# Side-chain recognition between a helical minibinder and a TPM domain

Target, a TPM domain-containing protein from Haliscomenobacter: MIKFLSSEEEKRVIDCIKEAEAATTGEIRVHLQGKVQKTAWEDALKVFDHLKMADTQDRNGVLIFIVPKDHQLVIIGDKGIHDRVMNHFWVGVRDEMLQHFRNKDFAGGLCAGVKLIGAKLHKHFPCGDADNGNELPDDISYDM

Starting design, a 79-residue minibinder: MKVEELREEMEEALREIEENLEGDDFDGALFQFYYLMLSFRWAKEDVKDDDKEEIERLLRYFRNKFVNFLERLAKFLER

Predicted structure:
């Protein structure tokens, strides 16, 4: 029902996620929501829990939660990655994404954020000799 | 170790919140608030019983500071 991305833009973002995940054991998920229901923070936490983002061995899942109509962006890194990065890293990711969003380039902003997060995940949780070609498809999720 | 790191993160986030509010960047201030709330959430998962009370004291201290920031903001918007 919520269509902030065309099918081509969605594929572009999914490809960005797959590319970022290829070099790390971390997982990245993107969630787009039509409106803030409670607060952006509480809504993002519910999605994080619903998607079971904490169910990685290294606690290194990252959720990008966005409500385009309400201009809300929340990034939730699980404990493993949260404890290894500094606050200014997340500020930098937000600022890069917001530059794209101001120009109505939502797919570009999501890809930029995913790439920055992926590089940080690679640094701390490299996937050196793992089966990179067998990774599960990464999804964008919408409302609910 | 974790409590000391959380206190340092809290103090830095409070400074960032104040800087964002002085520059009229409410979304930036909220982003810092969300970051610190996440830090508290993850710290609670690791908390041993002897650290639980200290984390709750830090959370109360943060809430008092954040309420103060909101009151200062309300007065500024009345101008």
């Amino acid at each position: 029902m919520i269509k902030f991305l065309s099918s081509e833009e969605e594929k572009r973002v999914i490809d960005c996620i797959k590319e970022a995940e290829a070099a790390t054991t971390g997982e990245i998920r993107v969630h787009l929501q039509g409106k803030v229901q409670k607060t952006a923070w509480e809504d993002a936490l519910k999605v994080f829990d619903h998607l079971k983002m904490a169910d990685t061995q290294d606690r290194n899942g990252v959720l990008i939660f966005i409500v385009p109509k309400d201009h809300q962006l929340v990034i939730i890194g699980d404990k493993g990655i949260h404890d290894r990065v500094m606050n200014h890293f997340w500020v930098g990711v937000r600022d890069e994404m917001l530059q794209h969003f101001r120009n109505k380039d939502f797919a570009g902003g999501l890809c930029a954020g995913v790439k920055l997060i992926g590089a940080k995940l690679h640094k701390h949780f490299p996937c050196g000799d793992a089966d990179n070609g067998n990774e599960l498809p990464d999804d964008i999720s919408y409302d609910m | 170790m974790k409590v000391e790191e959380l206190r340092e993160e809290m103090e830095e986030a409070l400074r960032e919140i104040e800087e964002n509010l002085e520059g009229d960047d409410f979304d930036g201030a909220l982003f810092q608030f969300y970051y610190l709330m996440l830090s508290f959430r993850w710290a609670k998962e690791d908390v041993k019983d002897d650290d639980k009370e200290e984390i709750e004291r830090l959370l109360r201290y943060f809430r008092n500071k954040f309420v103060n920031f909101l009151e200062r903001l309300a007065k500024f918007l009345e101008r």

The site comprised target strand residues Val74 to Gly77, flanked by helices bearing Trp41, His82, Asn87, Trp90, Val91 and Arg94. The binder's second helix lay across it, presenting Phe31, Tyr34, Tyr35, Leu38 and Trp42, while nearby binder carboxylates paired with target Arg59, Lys79 and Arg94. All structures and outcomes described here were computed, and none was measured. Each variant carried mutations in the binder and was compared with the working design, the best up to that point.

1. Y35Q improved predicted binding and became the working design. Binder Tyr35 had rested against target His82, Asn87 and Trp90. Glutamine kept the Trp90 contact and hydrogen-bonded to the backbone of target Ile75, while binder Glu9 reached target Met86 and Asn87. A slimmer side chain apparently suited this spot, even though binder Arg41 lost its salt bridge to target Asp49.

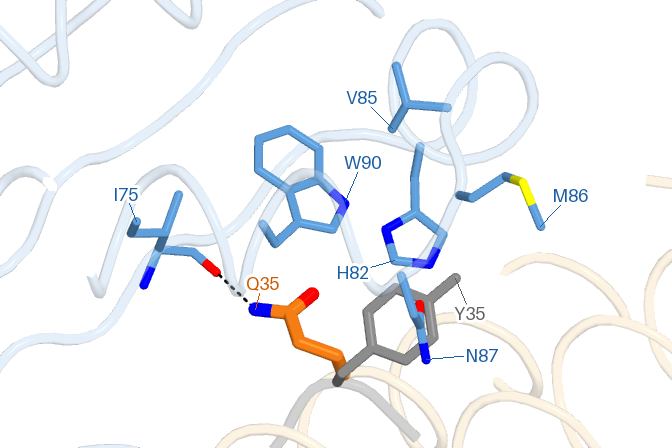
Y35Q near target Ile75, His82, Asn87 and Trp90, with the old side chain gray, the new one orange and target residues blue. Here and below, any dashes link polar atoms that lie close in one sampled model; the text goes by what most predictions agree on, which may be fewer bonds.

2. F31L was predicted to bind far worse. Binder Phe31 had lain against target Ile75, Trp90, Val91 and Arg94, and leucine kept all of these except Ile75. Hydrophobicity alone seemed insufficient without the reach and flat face of the ring.

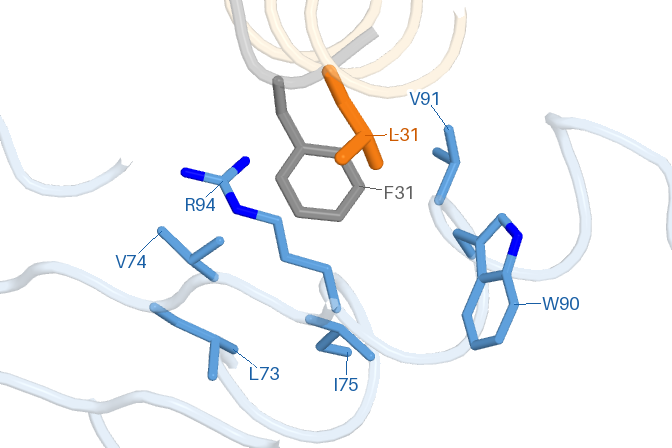
F31L with target Ile75, Trp90, Val91 and Arg94.

3. F31P underperformed in silico. Proline retained only target Arg94, giving up the ring's hydrophobic partners, and is generally a poor fit within helices. The contacts did not explain why it cost less than leucine.

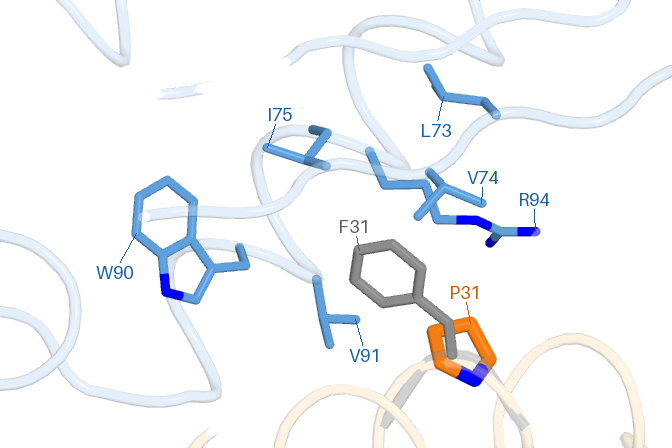
F31P with target Ile75, Trp90, Val91 and Arg94.

4. Q35R with D46S sharply reduced predicted binding. Binder Arg35 kept the bond to the target Ile75 backbone and added one to His82, while Ser46 replaced the salt bridge to target Lys79 with a hydrogen bond. Either placing a charge beside target Trp90 or losing the ion pair could have been responsible.

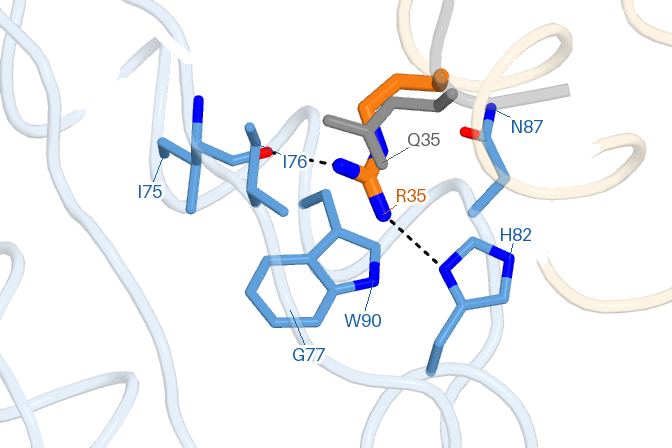
Q35R with target Ile75, His82, Asn87 and Trp90.

5. Q35L left predicted binding essentially unchanged, and glutamine stayed. Leucine gave up the bond to the target Ile75 backbone but nestled against Asn87 and Trp90. That bond therefore appeared dispensable, and glutamine's advantage over tyrosine may have been mainly one of size.

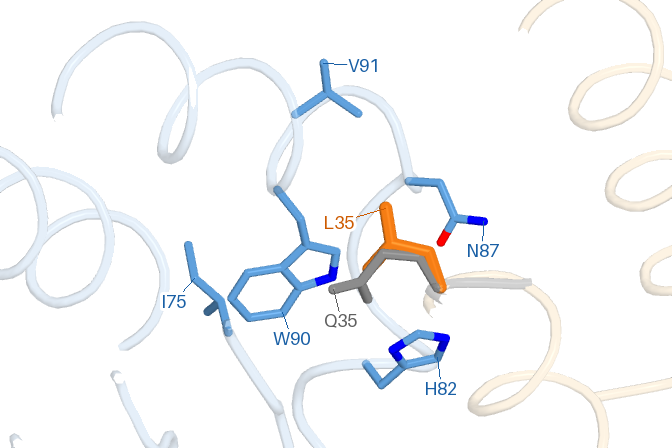
Q35L with target Ile75, Asn87 and Trp90.

6. D27S with G28L outperformed the working design in silico, and both were carried forward. The original residues had only grazed target Arg94. Ser27 now hydrogen-bonded to it, Leu28 covered Val91 and Arg94, and binder Glu16 engaged target His88. Leucine plausibly extended the nonpolar patch around binder Phe31 and steadied the helix, but neither mutation was tested alone.

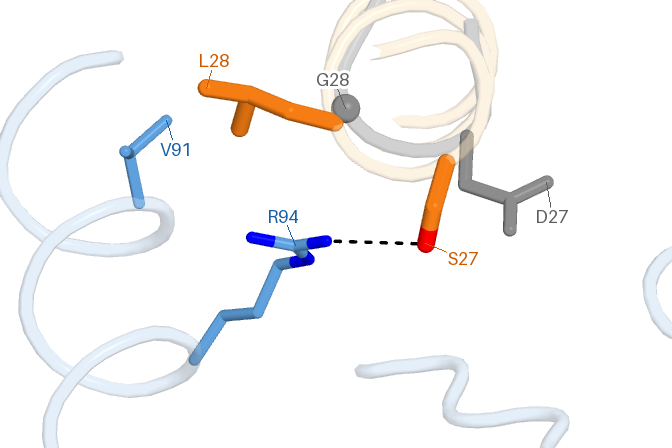
D27S and G28L with target Val91 and Arg94.

7. W42Y with A74I had a neutral predicted effect and was not adopted. Like the tryptophan, binder Tyr42 hydrogen-bonded to the target Gly77 backbone and lay against Asp78, Lys79 and His82. Binder position 74, in the third helix, made no lasting target contact with either side chain.

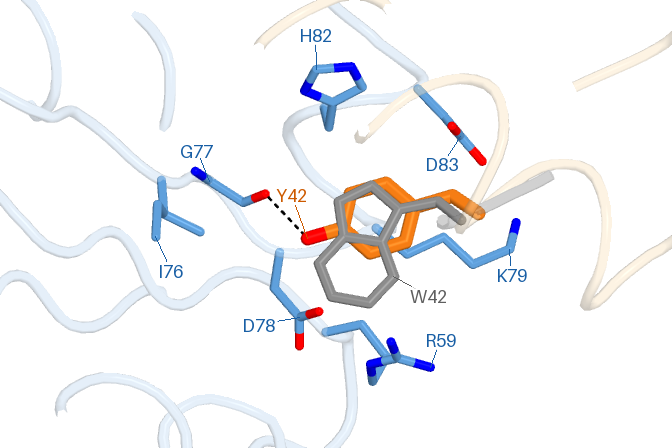
W42Y with target Gly77, Asp78, Lys79 and His82.

8. For E16S with L38W, predicted affinity was lower. Serine lost the hydrogen bond from binder Glu16 to target His88. Binder Leu38 had fitted among target Trp41, Ile76 and His82, whereas tryptophan traded His82 for Leu45, and binder Ser39 lost its backbone hydrogen bond with His82. The indole may have been too bulky, though the missing His88 bond could also have mattered.

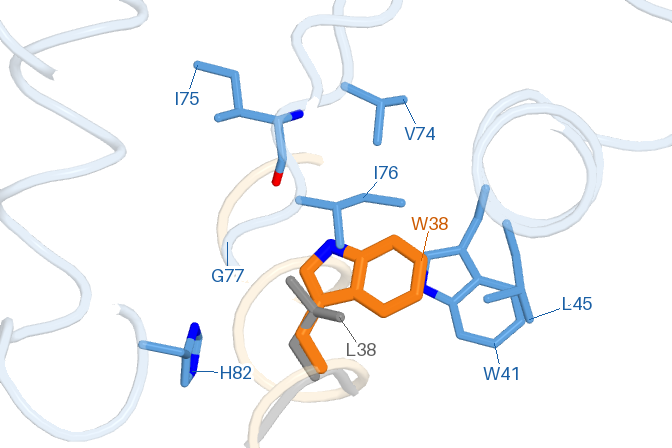
L38W with target Trp41, Leu45, Ile76 and His82.

9. E9K made no appreciable difference to predicted binding and was set aside. In this working design, binder Glu9 in the first helix only brushed target His82 and Asn87. Lysine bonded to the His82 backbone and leaned on Asn87, but such peripheral contacts may do little more than replace water.

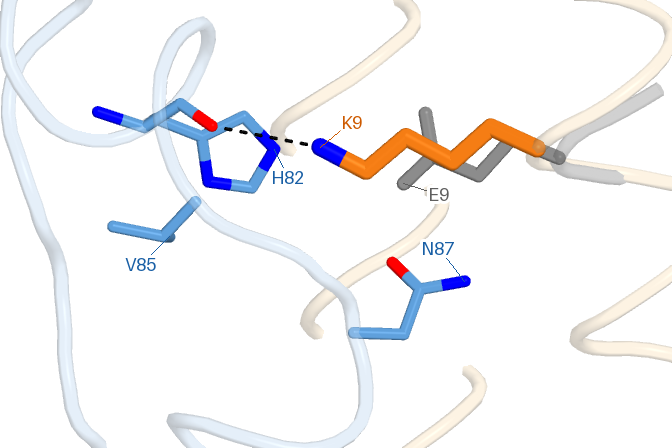
E9K with target His82 and Asn87.

10. The predicted effect of M1K with F31V was strongly negative. Binder Met1 had only a marginal hold on target Lys79 and Asp83, and lysine had none. Of the phenylalanine's partners, Val31 kept only target Val91. The earlier single mutations made position 31 the likelier cause, since every replacement there lost target Ile75.

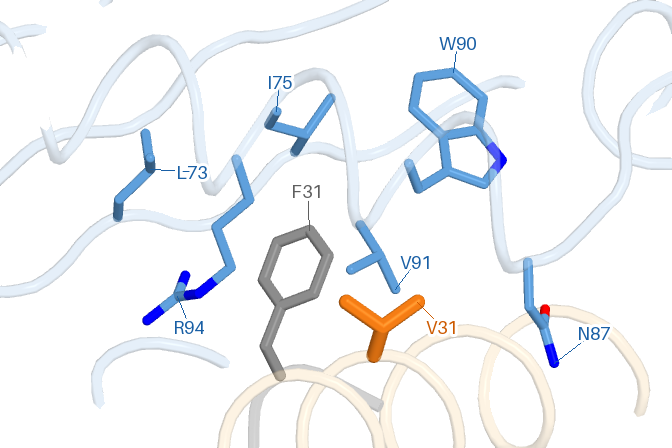
F31V with target Ile75, Trp90, Val91 and Arg94.

11. A13T with Y34Q raised predicted affinity, and the pair entered the working design. Threonine supplied a hydrogen bond to target Asn87, which binder Ala13 had scarcely reached. Gln34 stayed against target Trp41 but gave up tyrosine's contact with Val74, and binder Gln35 gained contacts with target His82 and Asn87. The new hydroxyl, the reduced bulk or both may have helped the helices settle.

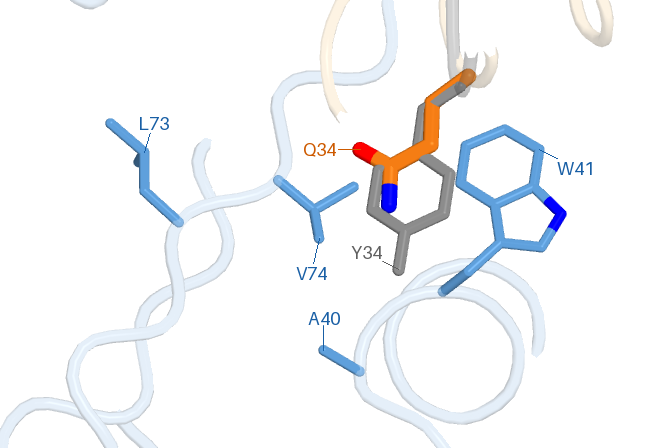
Y34Q with target Trp41 and Val74.

12. W42Y with D50E was predicted to bind about as well as the working design and was not kept. Tyrosine preserved the bond to the target Gly77 backbone but lacked tryptophan's contact with Phe48 and its backbone hydrogen bond with Lys79. Binder position 50 stayed clear of the target.

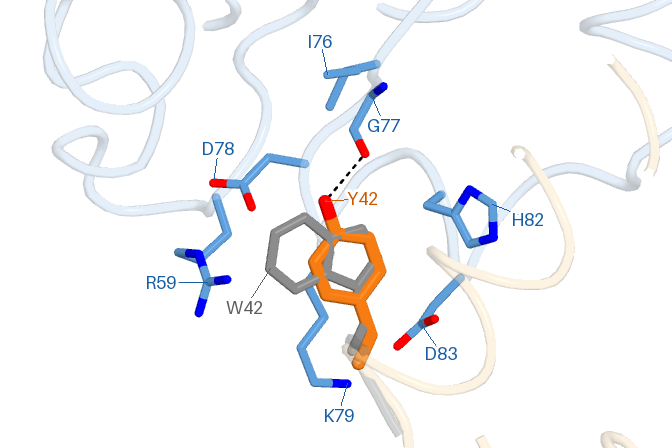
W42Y with target Gly77, Asp78, Lys79 and His82.

13. With K2T and E45I, predicted binding was unchanged, and neither was retained. Binder position 2 had no stable partner before or after. Ile45 exchanged the glutamate's salt bridge to target Arg59 for packing against Lys79, suggesting that this ion pair was replaceable.

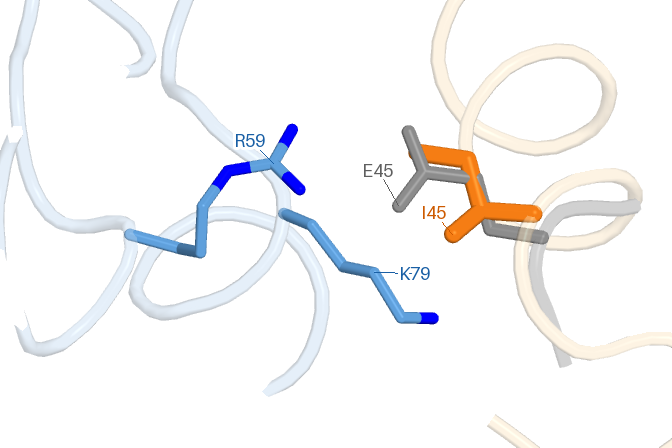
E45I with target Arg59 and Lys79.

14. W42Y with K65V performed on a par with the working design in silico and was passed over. Binder Tyr42 again held target Gly77, Asp78, Lys79 and His82 without reaching Phe48. Neither lysine nor valine at binder position 65 engaged the target.

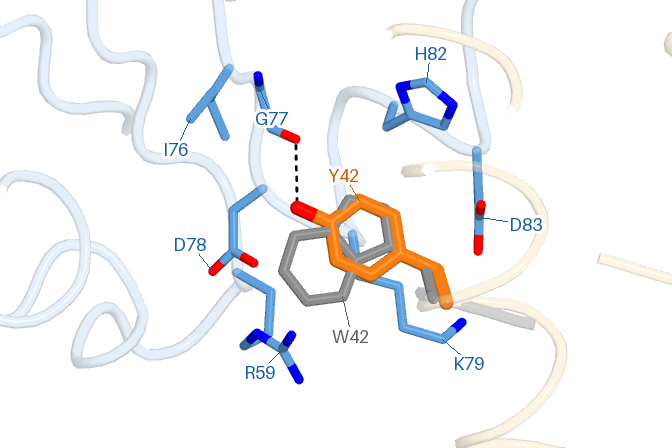
W42Y with target Gly77, Asp78, Lys79 and His82.

15. W42Y alone also left predicted affinity level, so tryptophan remained. The same tyrosine contacts recurred, now with no second mutation to mask an effect. Both residues offer an aromatic face and a hydrogen-bond donor for the target Gly77 backbone, which probably made them interchangeable.

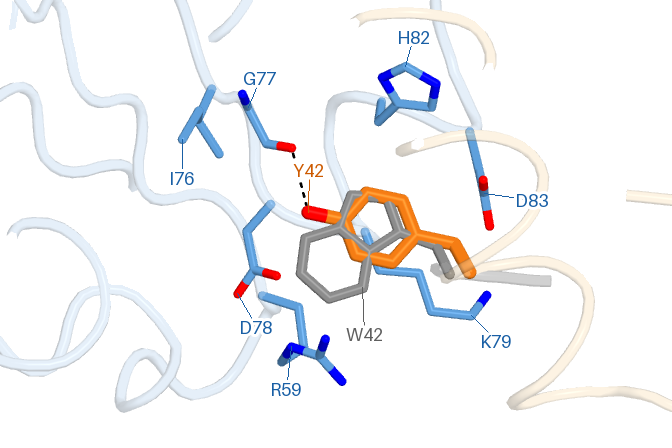
W42Y with target Gly77, Asp78, Lys79 and His82.

16. E9Q with L38D underperformed badly in silico. Binder Glu9 had by now formed bonds to both the side chain and backbone of target Asn87, and glutamine lost only the latter. Asp38 hydrogen-bonded to target Trp41 but abandoned leucine's packing on Trp41, Ile76 and His82. Binder residues 35, 39 and 42 also lost backbone hydrogen bonds with target His82 or Lys79. A carboxylate in this nonpolar recess was the likelier cause, although it was not isolated.

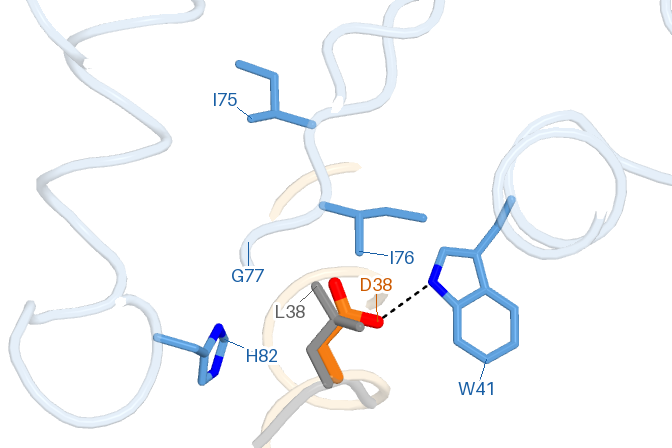
L38D with target Trp41, Ile76 and His82.

17. E45I alone neither improved nor reduced predicted binding, and glutamate was kept. Isoleucine lost the salt bridge and only skimmed target Arg59 and Lys79. With no substantial contact in its place, the ion pair appeared to have contributed little, as is common near solvent.

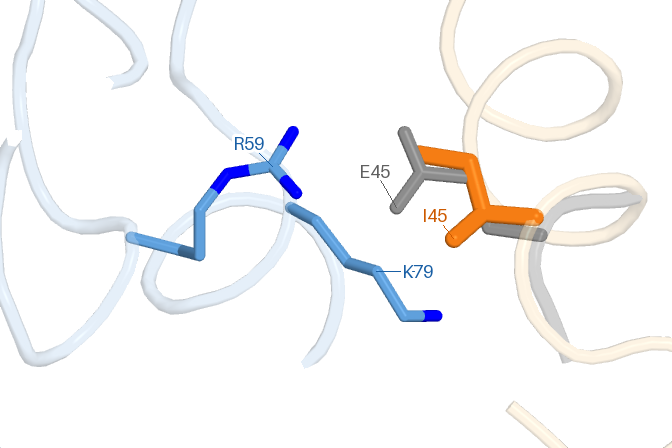
E45I with target Arg59 and Lys79.

18. E12Y with Q35E was predicted to bind worse. Binder Glu12 had been on the fringe of target Met86 and His88, and tyrosine found no steady partner. Glu35 kept target Trp90 but lost Ile75, His82 and Asn87. Since leucine was tolerated without the Ile75 bond, the charge was a more plausible liability than that bond's loss, though E12Y may have contributed.

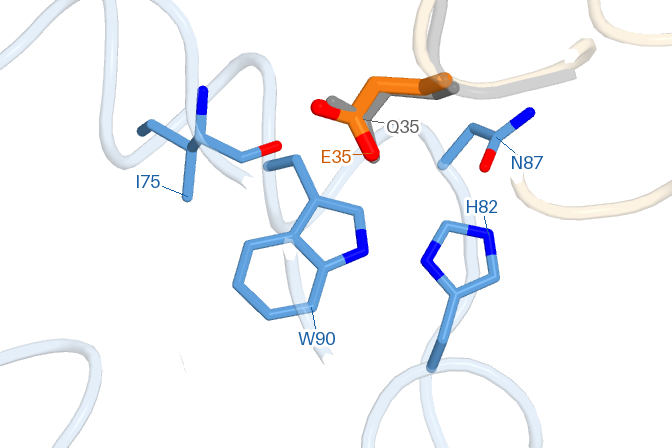
Q35E with target Ile75, His82, Asn87 and Trp90.

The best design was variant 11, which combined A13T, D27S, G28L, Y34Q and Y35Q. It was predicted to bind far better than the starting design, with a confidently modelled interface.

Final design: MKVEELREEMEETLREIEENLEGDDFSLALFQFQQLMLSFRWAKEDVKDDDKEEIERLLRYFRNKFVNFLERLAKFLER

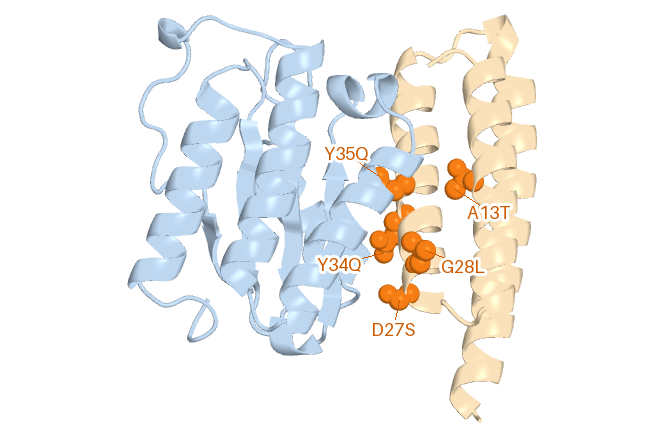
The final complex, with the target pale blue, the binder pale orange and side chains that differ from the start as orange spheres.

The predictions favored a binder anchored by its second helix. Position 31 called for phenylalanine, spanning target Ile75, Trp90, Val91 and Arg94. Position 35 suited a medium, uncharged side chain, glutamine or leucine, against target Trp90. Leucine at 38 fitted among target Trp41, Ile76 and His82, and position 42 accepted tryptophan or tyrosine bonded to the target Gly77 backbone.

Around this core, the predictions favored Ser27 with Leu28 at target Val91 and Arg94, and Thr13 with Gln34 at target Asn87 and Trp41 respectively, each supported only as a pair. Binder positions 9 and 45 were tolerant. The changes to avoid were smaller residues at 31 and, on the less certain evidence of paired mutations, a charge at 35, tryptophan or aspartate at 38, and loss of the binder's Asp46 salt bridge to target Lys79 or its Glu16 bond to target His88.